# Shaping a nanobody against an ACT domain-containing protein

This site poses a mixed chemical problem. An exposed leucine lies among acidic and basic side chains and open backbone groups, so a binder has to cover a greasy patch while replacing the water around its polar neighbors. The target is an ACT domain-containing protein from Actinomycetota, possibly a single domain of it.

Target sequence: MSGPRGEARITNIDGHDIDVPPANHMLVVHNDDQPGQIGFVGTVLGDAGVNINDMHVGRSDKGATMVLAIGSPVPPEVLDRLRAADGILSVYALTG

Starting nanobody: EVQLVESGGGLVQAGGSLRLSCVASGISIEDKKLAWYRQPPGNERDWVATITYIGTQEADSVKGRFTVSRDNAKNTLYLQMNSLEPEDTATYYCWDRNNKIWGQGTLVTVSS

All structures and effects described here were computed, not measured. Numbering is sequential along each chain rather than by an antibody scheme, and every substitution is in the binder.

At the start, the binder's CDR2 loop lay against the target strand carrying L89, CDR3 addressed the loop around target D86, and framework W47 rested on the helix bearing target D80, R83 and A84. Each design was made from the running best, initially this nanobody.

## Q57R

Binder Q57 hydrogen-bonded to target R83 and the V91 backbone, and lay against R83 and S90. There was reason to expect that Q57R made binding much weaker. No reliable bound arrangement emerged. Arginine probably disrupted the amide's hydrogen bonds and set a positive charge beside target R83.

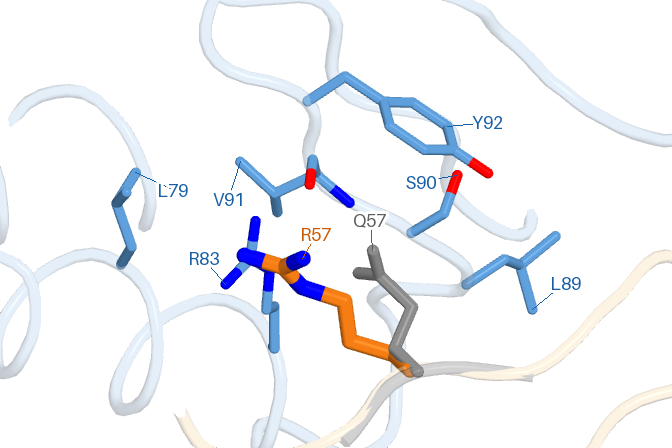
Q57R overlaid on the earlier pose, with the old side chain gray, the new one orange, and target residues including R83, S90 and V91 blue. Here and below, any dashes link polar atoms that lie close in one sampled model; the text follows the consensus of the predictions, so the two can differ.

## I54T + R97K + K100R

Binder I54 covered target H30 and L89. Binder R97 hydrogen-bonded to the backbone of target R83, A84, A85 and I88, and both it and K100 formed salt bridges with target D86. The model's output for these substitutions was impaired binding. The binder's placement became uncertain. Lysine keeps arginine's charge but lacks its spread of hydrogen-bond donors, a possible cause that this combination did not isolate.

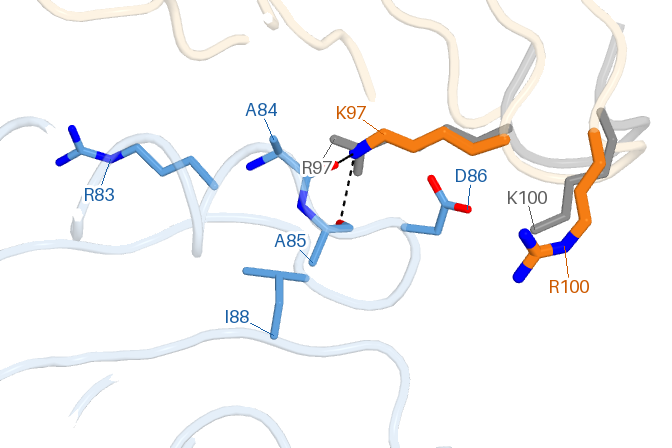
R97K and K100R beside target R83, A84, A85, D86 and I88.

## K33A

Binder K33 paired with target D32 and leaned on target L89. In the model, K33A appeared to leave the nanobody far worse at binding. With no dependable complex to inspect, it was unclear which loss mattered; a methyl group may simply offer too little reach and polarity here.

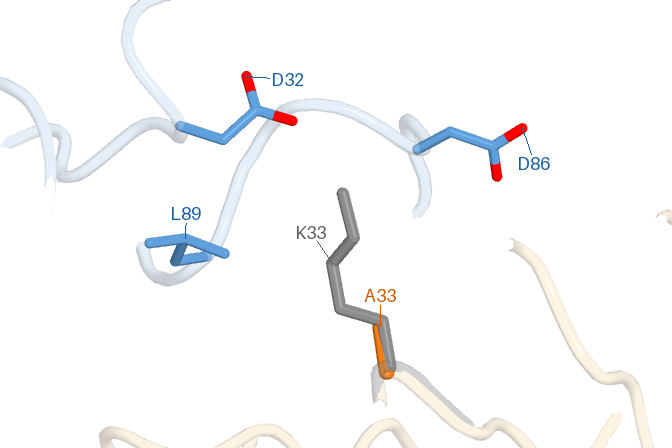
K33A overlaid on the earlier pose near target D32, D86 and L89.

## T52M + Q57L + A59K

Binder T52 sat against target L89, Q57 bonded to target R83 and V91, and A59 grazed target D80. The computed call was that binding fell sharply. The contacts could not be resolved. Leucine cannot make glutamine's side-chain hydrogen bonds, and methionine may have crowded the strand.

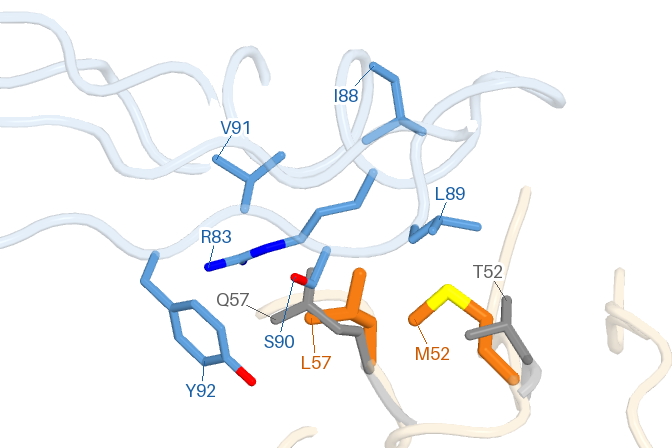
Q57L and T52M overlaid on the earlier pose near target R83, L89 and V91.

## T50S + T52I + A59Q

Binder T50 and A59 brushed target R83 and D80, respectively, while T52 contacted target L89. Much weaker binding was to be expected from this trio. No convincing pose was found. Isoleucine's bulk and lack of a polar group might suit the strand poorly, though any of the three could have contributed.

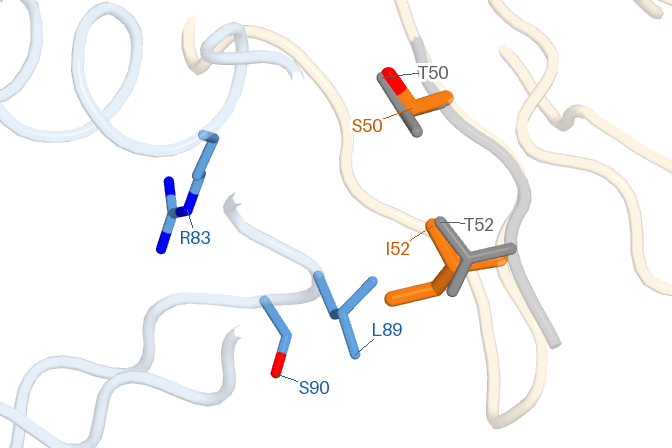
T52I and T50S overlaid on the earlier pose near target R83, L89 and S90.

## I54S

Binder I54 rested on target H30 and L89. For I54S, the model returned severely impaired binding. The nanobody had no clear placement, plausibly because serine was too short to cover those residues.

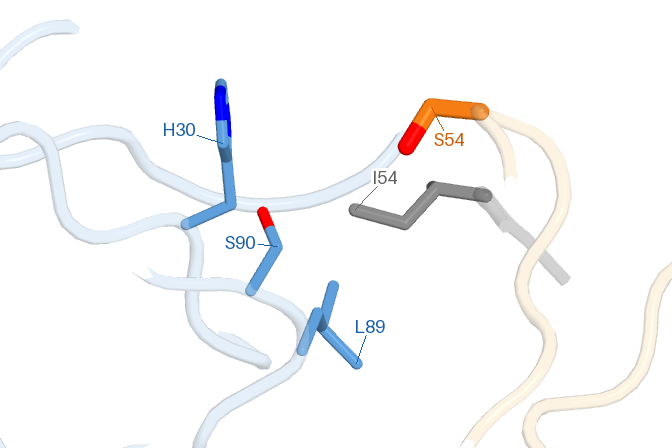
I54S beside target H30, L89 and S90.

## Y53R + A59P

Binder Y53 lay against target K62 and L89 and hydrogen-bonded to the K62 backbone; A59 skimmed target D80. As modelled, the pair left a far poorer binder. Its position could not be trusted. Arginine may have been repelled by target K62, and proline may have strained the binder's backbone.

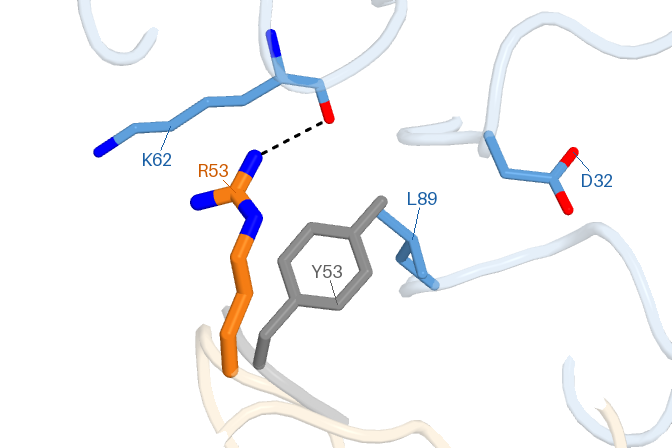
Y53R beside target D32, K62 and L89.

## S28T + K33N + I54Q

Binder S28 had no lasting target contact, K33 met target D32 and L89, and I54 covered target H30 and L89. Here the prediction was that binding went up, and this design replaced the starting nanobody as the running best.

Binder T28 still made no steady contact. N33 gave up the salt bridge and only grazed target L89, so that bridge was evidently dispensable in this setting. Q54 retained isoleucine's contacts, and binder T52 gained a hydrogen bond to the target L89 backbone. Glutamine may supply enough length for coverage with a tip better suited to polar surroundings, but the credit could not be divided.

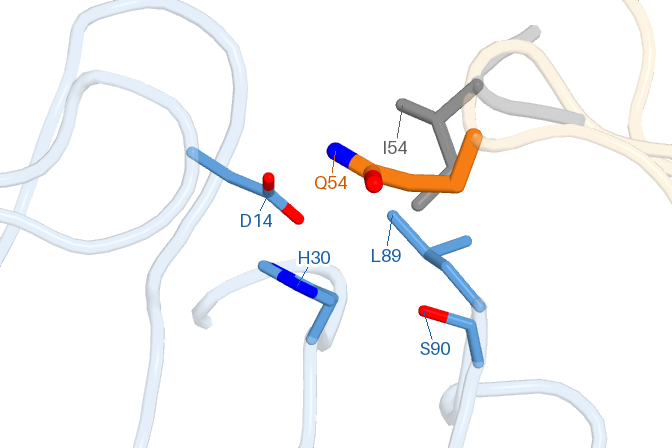
I54Q beside target D14, H30, L89 and S90.

## E58Y

Binder E58 made only glancing contact with target D80. The model gave reason to expect much weaker binding from E58Y. Tyrosine lightly touched target D80 and R83, a small change that did not explain so large a loss.

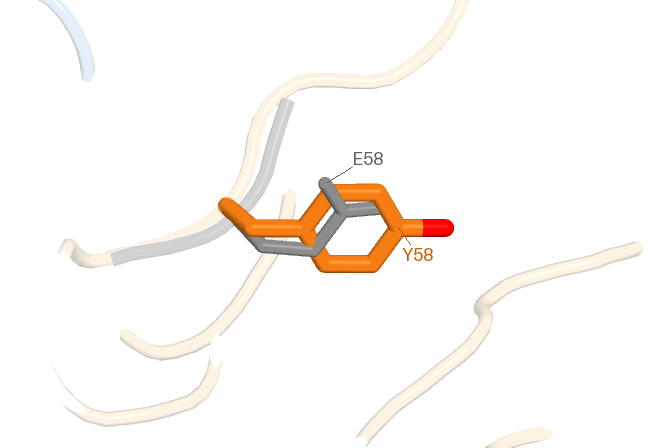
E58Y, with no target residue close enough to be drawn.

## Y53F + Q57M + R97Q

Binder Y53, Q57 and R97 all hydrogen-bonded to target backbone, at K62, at V91 and around D86, respectively. The computed result was greatly impaired binding. No credible complex formed. The likely cost was polar: the tyrosine hydroxyl, the amide at 57 and the charge facing target D86 vanished together.

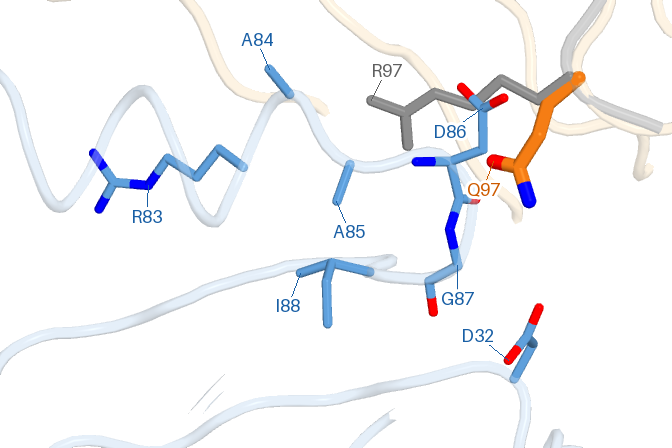
R97Q overlaid on the earlier pose near target D32 and R83 through I88.

## Q54N + Q57M + R97V

Binder Q54 contacted target H30 and L89, Q57 bonded to target R83 and V91, and R97 gripped the target's D86 loop. In the model, these substitutions appeared to make the nanobody much worse at binding. Its pose was unresolved. Methionine and valine cannot reproduce the lost hydrogen bonds, and asparagine may have had too little reach.

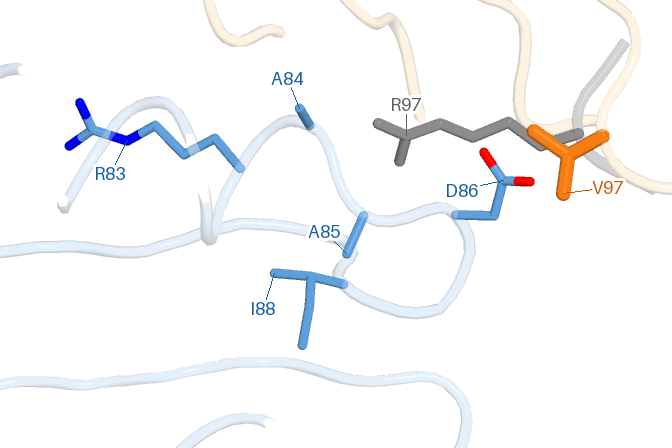
R97V overlaid on the earlier pose near target R83, A84, A85, D86 and I88.

## N33F + T52S + R97K

Binder N33 grazed target L89, T52 touched that leucine and bonded to its backbone, and R97 held the target's D86 loop. The call from the model was a steep drop in binding. No new contacts could be assigned. Lysine probably matched the loop less well than arginine, although phenylalanine's bulk or threonine's lost methyl could also have mattered.

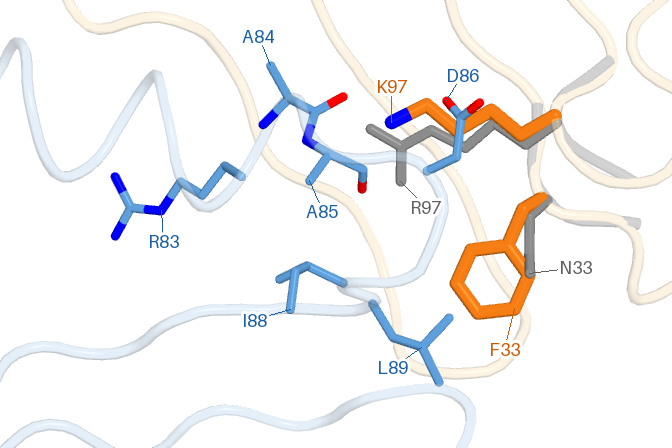
R97K and N33F overlaid on the earlier pose near target R83, D86 and L89.

## Y53Q + Q54L

Binder Y53 and Q54 shared target L89 and also contacted target K62 and H30, respectively. This pair was expected to weaken binding greatly. The bound geometry was uncertain. Losing the aromatic ring and its hydroxyl was a plausible cause, with leucine's own effect unknown.

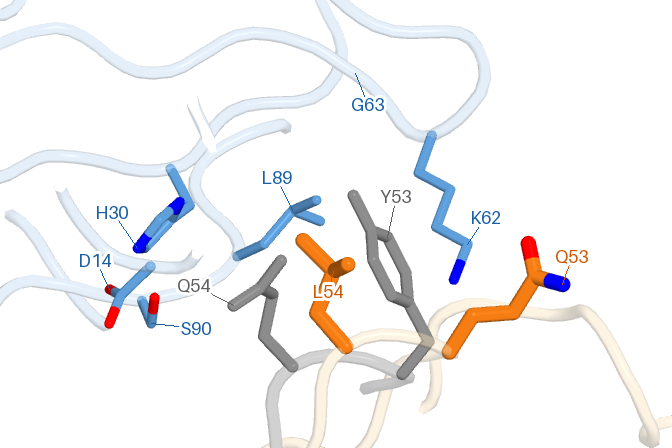
Q54L and Y53Q near target H30, K62 and L89.

## Q54R + A59K

Binder Q54 lay on target H30 and L89, while A59 scarcely reached target D80. The model reported improved binding, and both substitutions joined the running best.

R54 kept the existing contacts and added a salt bridge to target D14. K59 settled against target D80 and formed another. Long, positive side chains probably suited these positions because their carbon stems cover surface while their tips reach nearby acids. Neither was tested alone.

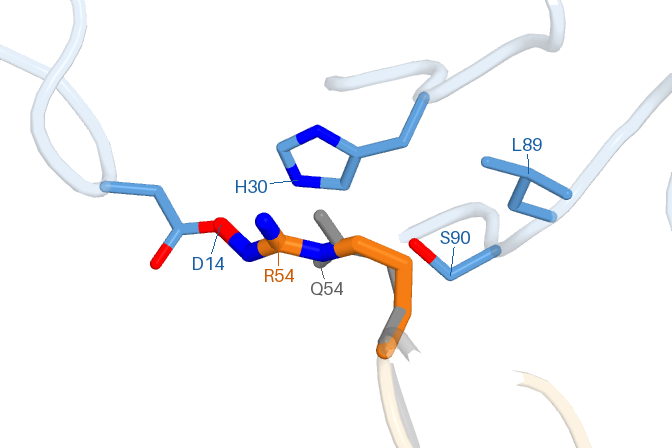
Q54R beside target D14, H30, L89 and S90.

## K100I

Binder K100 formed a salt bridge with target D86. K100I appeared to leave the modelled nanobody far less able to bind. No reliable pose remained. As a lone substitution, it suggested that the charge pair mattered even with binder R97 engaging the same aspartate.

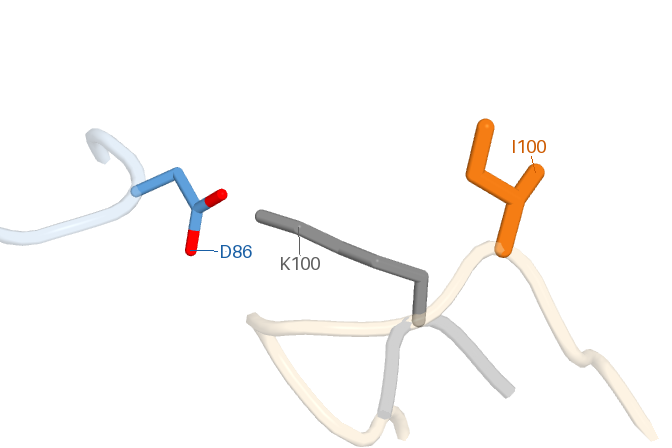
K100I beside target D86.

## Y53D + R54Q + K100R

Binder Y53 contacted target K62 and L89, while R54 and K100 paired with target D14 and D86, respectively. Predicted binding was down by a wide margin. The complex was poorly defined. Removing both the ring and the bridge to target D14 probably hurt, and the effect of K100R could not be separated.

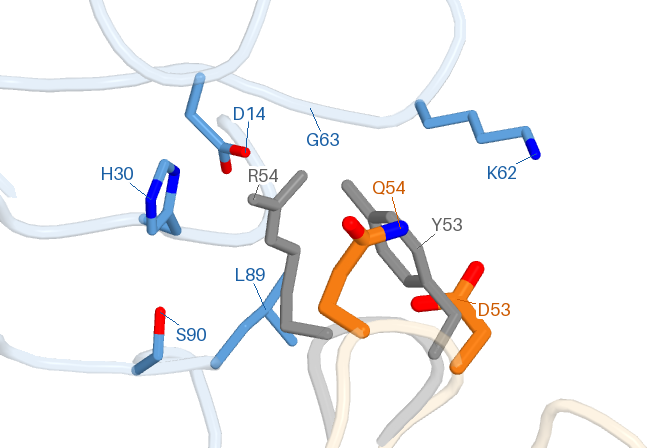
R54Q and Y53D overlaid on the earlier pose near target D14, H30, K62 and L89.

## K32D + R97I

Binder K32 had no persistent target contact, whereas R97 bound target D86 and the surrounding backbone. There was reason to expect far weaker binding after these substitutions. No trustworthy placement emerged. Isoleucine's side chain has neither charge nor hydrogen-bond donors, making R97I the likelier cause.

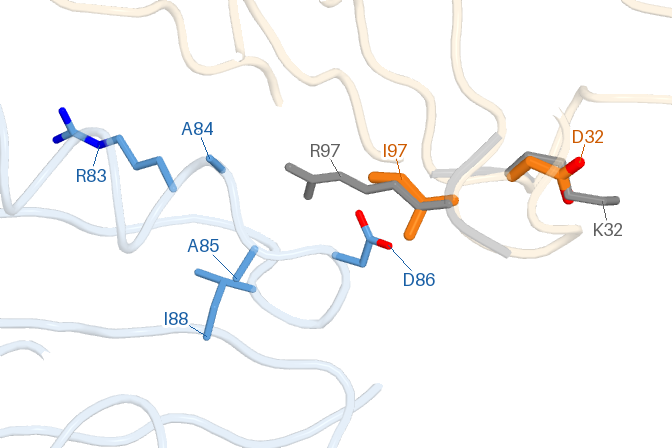
R97I and K32D overlaid on the earlier pose, with target R83, A84, A85, D86 and I88.

## T52N

In the running best, binder T52 touched target L89 but no longer bonded to its backbone. The model's output for T52N was improved binding, and the substitution was kept.

N52 preserved the contact and restored the hydrogen bond, while binder N33 gained one to the target D86 backbone. Asparagine's amide extends farther than threonine's hydroxyl and probably reached the strand more easily.

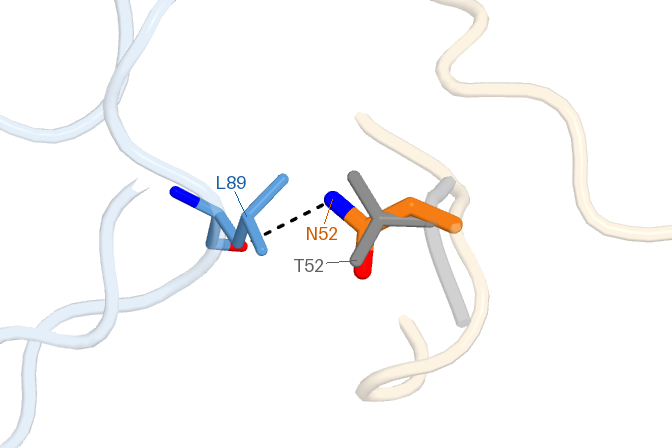
T52N beside target L89.

## R97L + K100R

Binder R97 and K100 both paired with target D86, and R97 also bonded to nearby backbone. In the model, this pair seemed to leave a much poorer binder. Its contacts were indeterminate. An arginine at 100 apparently could not make up for the network lost at 97.

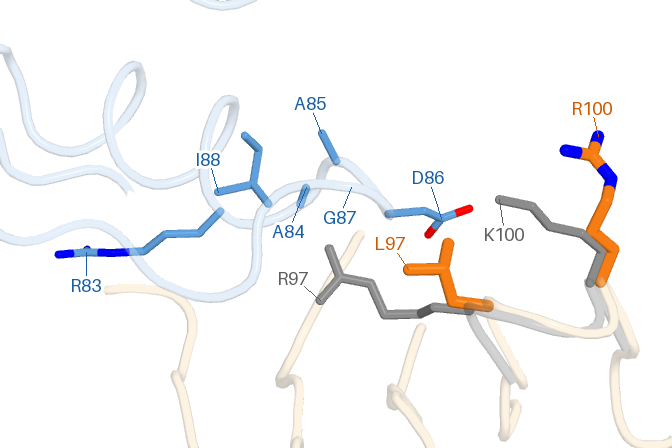
R97L and K100R overlaid on the earlier pose near target R83 through I88.

## The resulting nanobody

The best design overall carried S28T + K33N + T52N + I54R + A59K.

Final sequence: EVQLVESGGGLVQAGGSLRLSCVASGITIEDKNLAWYRQPPGNERDWVATINYRGTQEKDSVKGRFTVSRDNAKNTLYLQMNSLEPEDTATYYCWDRNNKIWGQGTLVTVSS

It was predicted to bind far better than the start, with moderate confidence in its interface. In this complex, binder R54 also hydrogen-bonded to target H30, Y37 to the target A84 backbone, and W95 to target D86. Binder K59 still lay against target D80, but without the earlier salt bridge.

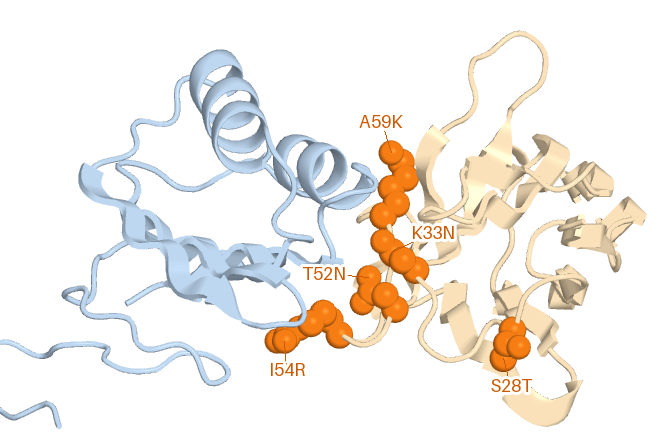
The final complex, with the target pale blue, the binder pale orange and side chains that differ from the start as orange spheres.

## What this target wants

The predictions favored positive charge around target D86: arginine at binder position 97, where it also reached several backbone groups, and lysine at 100. Around target L89 and its strand, they favored a small amide at binder 52, tyrosine at 53 and glutamine at 57, each combining close contact with a hydrogen bond to target backbone.

Binder 54 did best with a long side chain that covered target H30 and L89 and brought a positive tip to target D14. Lysine at binder 59 and asparagine at 33 were supported only in combinations. Binder W47 covered the target helix but was never varied.

The predictions argued against arginine at binder 57, serine at 54, alanine at 33, isoleucine at 100 and, for unclear reasons, tyrosine at 58. Every design that replaced binder Y53 or R97 also lost ground, always alongside other changes. Overall, they favored covering the target's leucine with side chains that also satisfy its polar neighbors, and disfavored trading those polar groups for hydrophobic bulk.